# Mutating a minibinder against a DUF1007 family protein

The target is a DUF1007 family protein from Aurantimonadaceae, or possibly one domain of it. The site combines helices bearing aromatic, aliphatic and acidic side chains with neighbouring strands and loops.

Target sequence: MMAGTGRAGSIVGVWLASAVPVLAHPHVFVDARMTIQGDGHGRLTGLTNVWAMDELFSASVIPDFDANANGKLDKTELAAVGEQVRKSIAEWSFYTFVKVQGEEVALLPPKTFQVEWDDRTGKLLFRFDMQLRKPINLTTTPVTLTAFDKTYFVAFDFPDAARFTLKGMPAACHHEMVAPTPDEAEKIWMDTLSKLSPDEAPPEDGINFSEALATRLEVDCRAPLLAKSQLRE

The starting binder, a helical protein of 84 residues: SADELREEIKELLEEVEPLIDRALEKAAENGSPNREQAVRIVLFLYISFAREFRRNEDDNEEKLEAIAKILKLMREFLEAFLES

Every structure and binding effect described here is computed, not measured. All mutations are in the binder, and each variant is made from, and compared with, the best design so far.

## L45A and I70F

Q: Binder L45, in helix 2, packs against target W189 and L213, and I70, in helix 3, against target E186 and W189. What happens with alanine and phenylalanine in their places?

A: The result is a large predicted gain, and both mutations are kept. A45 meets target F209, while F70 retains the old contacts and adds target A185. Less bulk at 45 may let the helices settle around target W189, though neither mutation is tested alone.

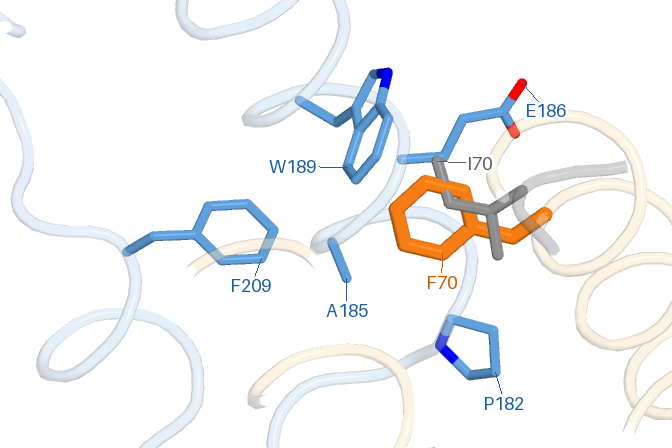
I70F beside target A185, E186 and W189, with the old side chain gray, the new one orange and target residues blue. The close-ups each come from a single predicted structure, whose polar contacts are dashed; the discussion ignores those that don't recur across predictions.

## Q37I, R40P, I41F and A45L

Q: Binder Q37, R40 and I41 all touch target Y152, with R40 hydrogen-bonding to its backbone, and A45 touches target F209. How do these helix 2 mutations fare?

A: They are predicted to diminish binding sharply, and no reliable bound arrangement emerges. Proline may distort the helix and cannot supply arginine's hydrogen bond, while larger residues at 41 and 45 could crowd the interface.

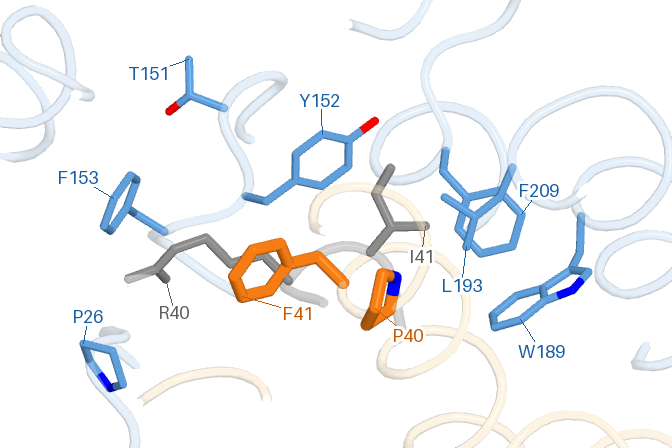
I41F and R40P overlaid on the earlier design's pose, near target Y152, F153 and F209.

## A38I, I41T, V42G and A45V

Q: Binder A38 has no stable contact, I41 lies against target Y152, L193 and F209, V42 against target W189, and A45 against target F209. What follows from mutating them together?

A: A large predicted loss follows, and the binder's placement becomes uncertain. Threonine and glycine remove hydrophobic surface, and glycine can loosen a helix, so either may contribute.

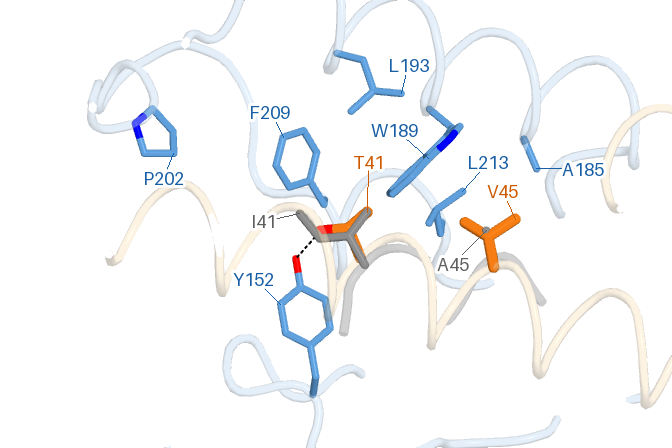
I41T and A45V among target Y152, L193, F209 and L213.

## V42T

Q: Binder V42 rests on target W189. What does threonine, similar in shape but polar, do here?

A: It is predicted to boost binding and joins the best design so far. T42 hydrogen-bonds to target W189, and the binder shifts, bringing its N34 to target L196 and S197. The hydroxyl probably supplies a polar partner for the tryptophan without adding bulk.

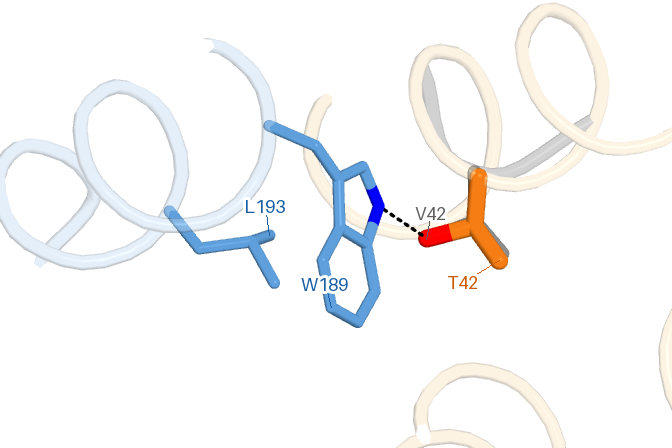
V42T next to target W189 and L193.

## E25K, E36D, I67L and F70M

Q: Binder E25 and E36 make no lasting contact, I67 touches target P182, and F70 touches target A185, E186 and W189. What is the effect of this set?

A: The predicted loss is large. L67 lets go of target P182, and M70 no longer reaches target A185. Weaker helix 3 packing may matter, but the mutations away from the interface could also contribute.

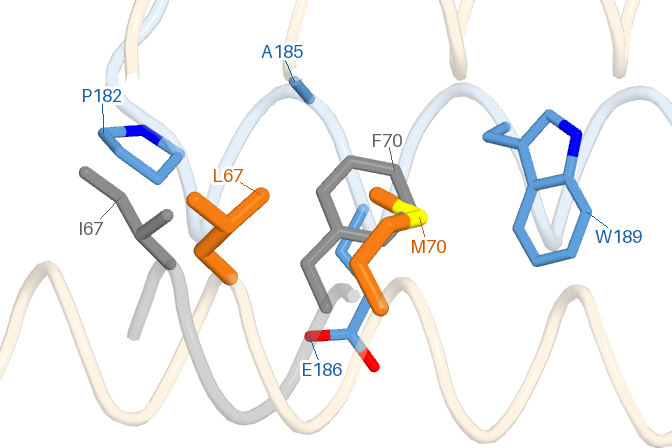
F70M and I67L near target P182, A185, E186 and W189.

## S48W

Q: Binder S48, in helix 2, has no consistent partner on the target. What if it becomes tryptophan?

A: This brings a predicted gain and is carried forward. W48 packs against target P180, P182, A185 and L213. Its broad ring probably fills a nonpolar space that serine leaves empty.

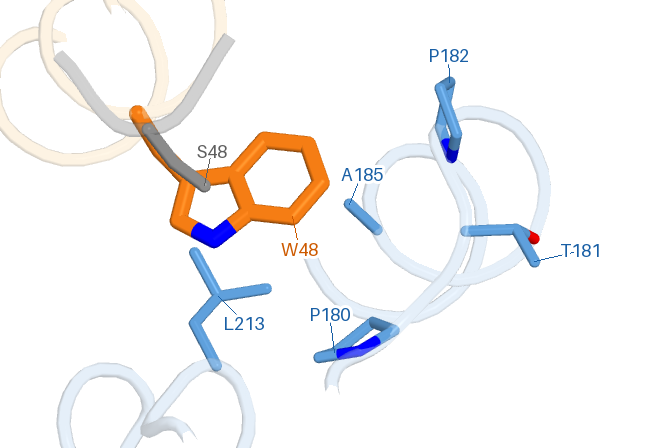
S48W among target P180, P182, A185 and L213.

## R55H

Q: Binder R55, in helix 2, forms a salt bridge with target D157 and touches target P159. How does histidine compare?

A: Predicted binding is essentially unchanged, so R55 stays. H55 keeps the proline contact but loses the salt bridge, which apparently adds little.

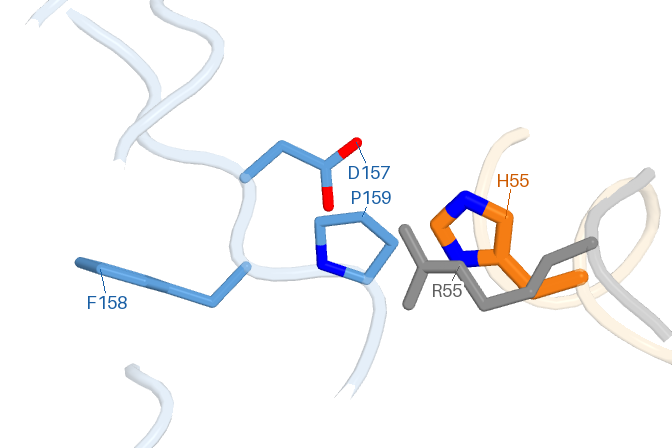
R55H beside target D157 and P159.

## L24E and I41W

Q: Binder L24, in helix 1, touches target A24 and H25, while I41 sits against target Y152, T192 and F209. What do glutamate and tryptophan bring?

A: The pair is predicted to diminish binding and is dropped. E24 loses leucine's contacts, although W41 adds a hydrogen bond to target Y152 and packing with target L196. Lost helix 1 packing or crowding at 41 may outweigh these additions.

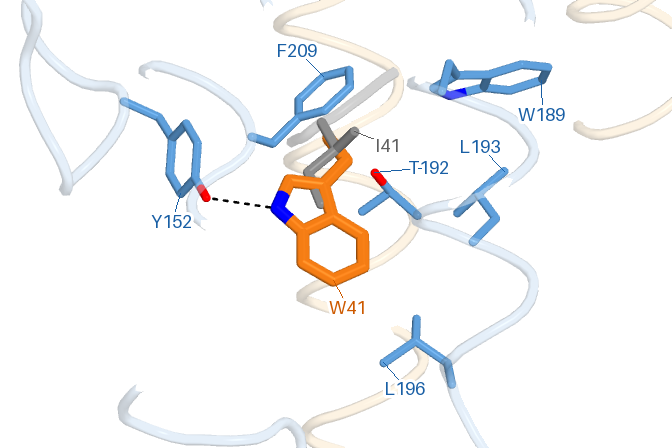
I41W with target Y152, T192, L196 and F209.

## A38V, L43D, L73A and F77V

Q: Binder A38 grazes target L193 and L196, and L43 touches target H25. In helix 3, L73 meets target E186, and F77 meets target W189 and L193. How does this combination fare?

A: It yields a predicted gain, and the whole set is kept. V38 packs against both target leucines, and D43 hydrogen-bonds to target H25. A73 touches target W189, while V77 retains phenylalanine's partners. A closer fit and the polar pairing plausibly help, but their shares cannot be separated.

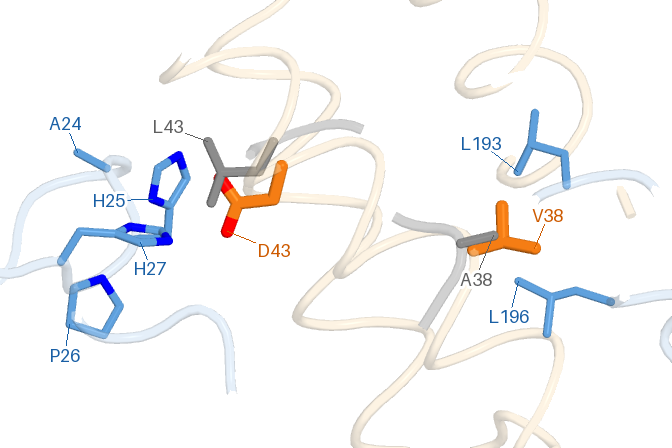
L43D and A38V near target H25, L193 and L196.

## F70R

Q: Binder F70 lies against target E186 and W189. What does a positive charge do here?

A: There is no clear predicted gain or loss, and F70 remains. R70 forms salt bridges with target D183 and E186 but leaves target W189, and binder K69 loses its bridge to target D183. These changes may cancel out.

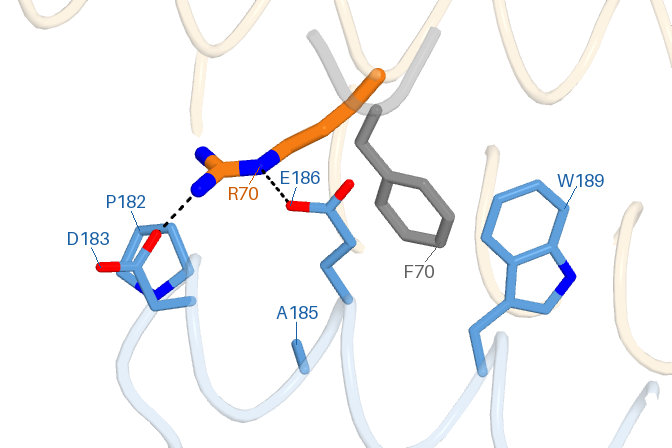
F70R near target D183, E186 and W189.

## S32H

Q: Binder S32, in a loop, only brushes target P198. What happens with histidine?

A: Predicted binding holds steady, and serine stays. H32 packs against target P198 and hydrogen-bonds to its backbone, but contacts at this rim may be too exposed to count for much.

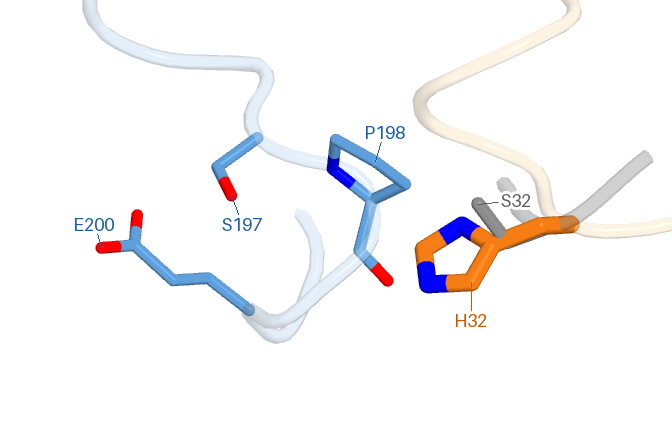
S32H beside target S197, P198 and E200.

## K63L

Q: Binder K63, in helix 3, leans on target P182. How does leucine do?

A: It makes no appreciable difference to predicted binding and is not adopted. L63 touches the same proline, suggesting that lysine's hydrocarbon stem already does the job.

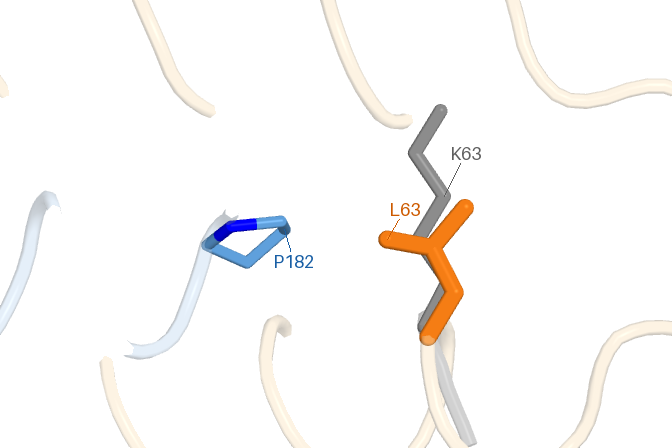
K63L against target P182.

## N34D, I41M, F70L and A73L

Q: Binder N34 hydrogen-bonds to the backbone of target S197 and E200. Binder I41, F70 and A73 all touch target W189. What do these replacements do?

A: Together they are predicted to diminish binding greatly. D34 loses the hydrogen bonds, and M41 loses target W189, while L70 keeps its partners and L73 adds target M190. Aspartate lacks asparagine's donor group and may be repelled by target E200, making it a plausible but unproven cause.

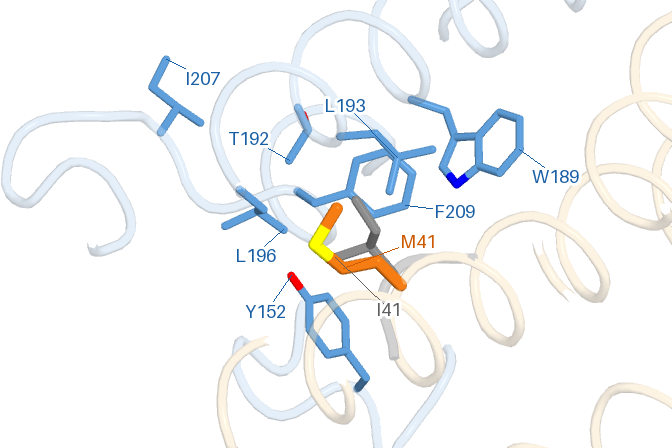
I41M among target Y152, W189, L193 and F209.

## Y46L and F70H

Q: Binder Y46, in helix 2, has no regular target contact, while F70 touches target E186 and W189. What comes of leucine and histidine?

A: Predicted binding stays about level, and neither is kept. L46 also makes no steady contact. H70 trades target W189 for packing with target P182 and a hydrogen bond to target D183, while binder K69 loses its salt bridges. As with arginine, the exchange seems even.

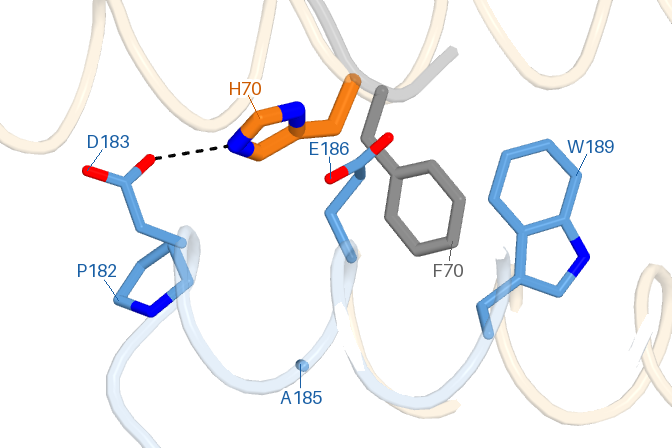
F70H near target P182, D183, E186 and W189.

## D21K and I41V

Q: Binder D21, in helix 1, skims target L23, A24 and H25. Binder I41 packs among target Y152, W189, T192, L193 and F209. What do lysine and valine change?

A: The variant is neutral for predicted binding and is set aside. K21 touches target A24, and V41 gives up target W189 and L193. Valine may preserve enough of isoleucine's branched shape, unless lysine masks a cost.

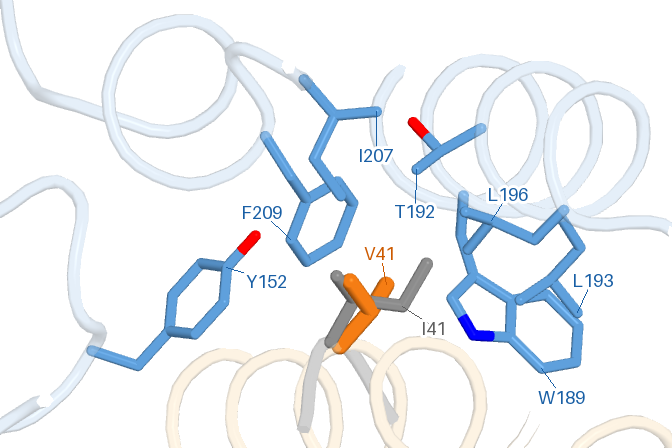
I41V with target Y152, T192 and F209.

## The final design

The best design overall carries A38V, T in place of V42, L43D, L45A, S48W, I70F, L73A and F77V. It shows a large predicted gain over the start, with a confidently modelled interface.

Final sequence: SADELREEIKELLEEVEPLIDRALEKAAENGSPNREQVVRITDFAYIWFAREFRRNEDDNEEKLEAIAKFLKAMREVLEAFLES

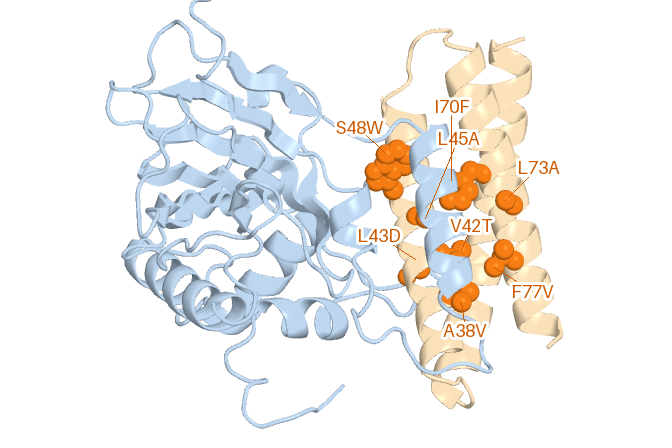
The final complex, target pale blue and binder pale orange, with side chains that differ from the start as orange spheres.

## What this target wants from a binder

The predictions favor a close fit of binder helices 2 and 3 around target W189, L193 and F209. The clearest evidence supports threonine at binder position 42, hydrogen-bonding to target W189, and tryptophan at 48, packing between target P182 and L213.

Evidence from combined mutations favors compact nonpolar side chains at binder positions 38, 45, 73 and 77, isoleucine or valine at 41, and aspartate at 43 facing target H25. Binder N34 and R40 supply hydrogen bonds to the target's backbone, and F44 packs against target Y152 and F209. Position 70 accepts phenylalanine, arginine or histidine, while the mutations tried at 32, 55 and 63 make little difference.

The predictions argue against proline or glycine within helix 2, extra bulk at binder positions 41 and 45, and acidic residues at 24 and 34, although each appears only alongside other mutations.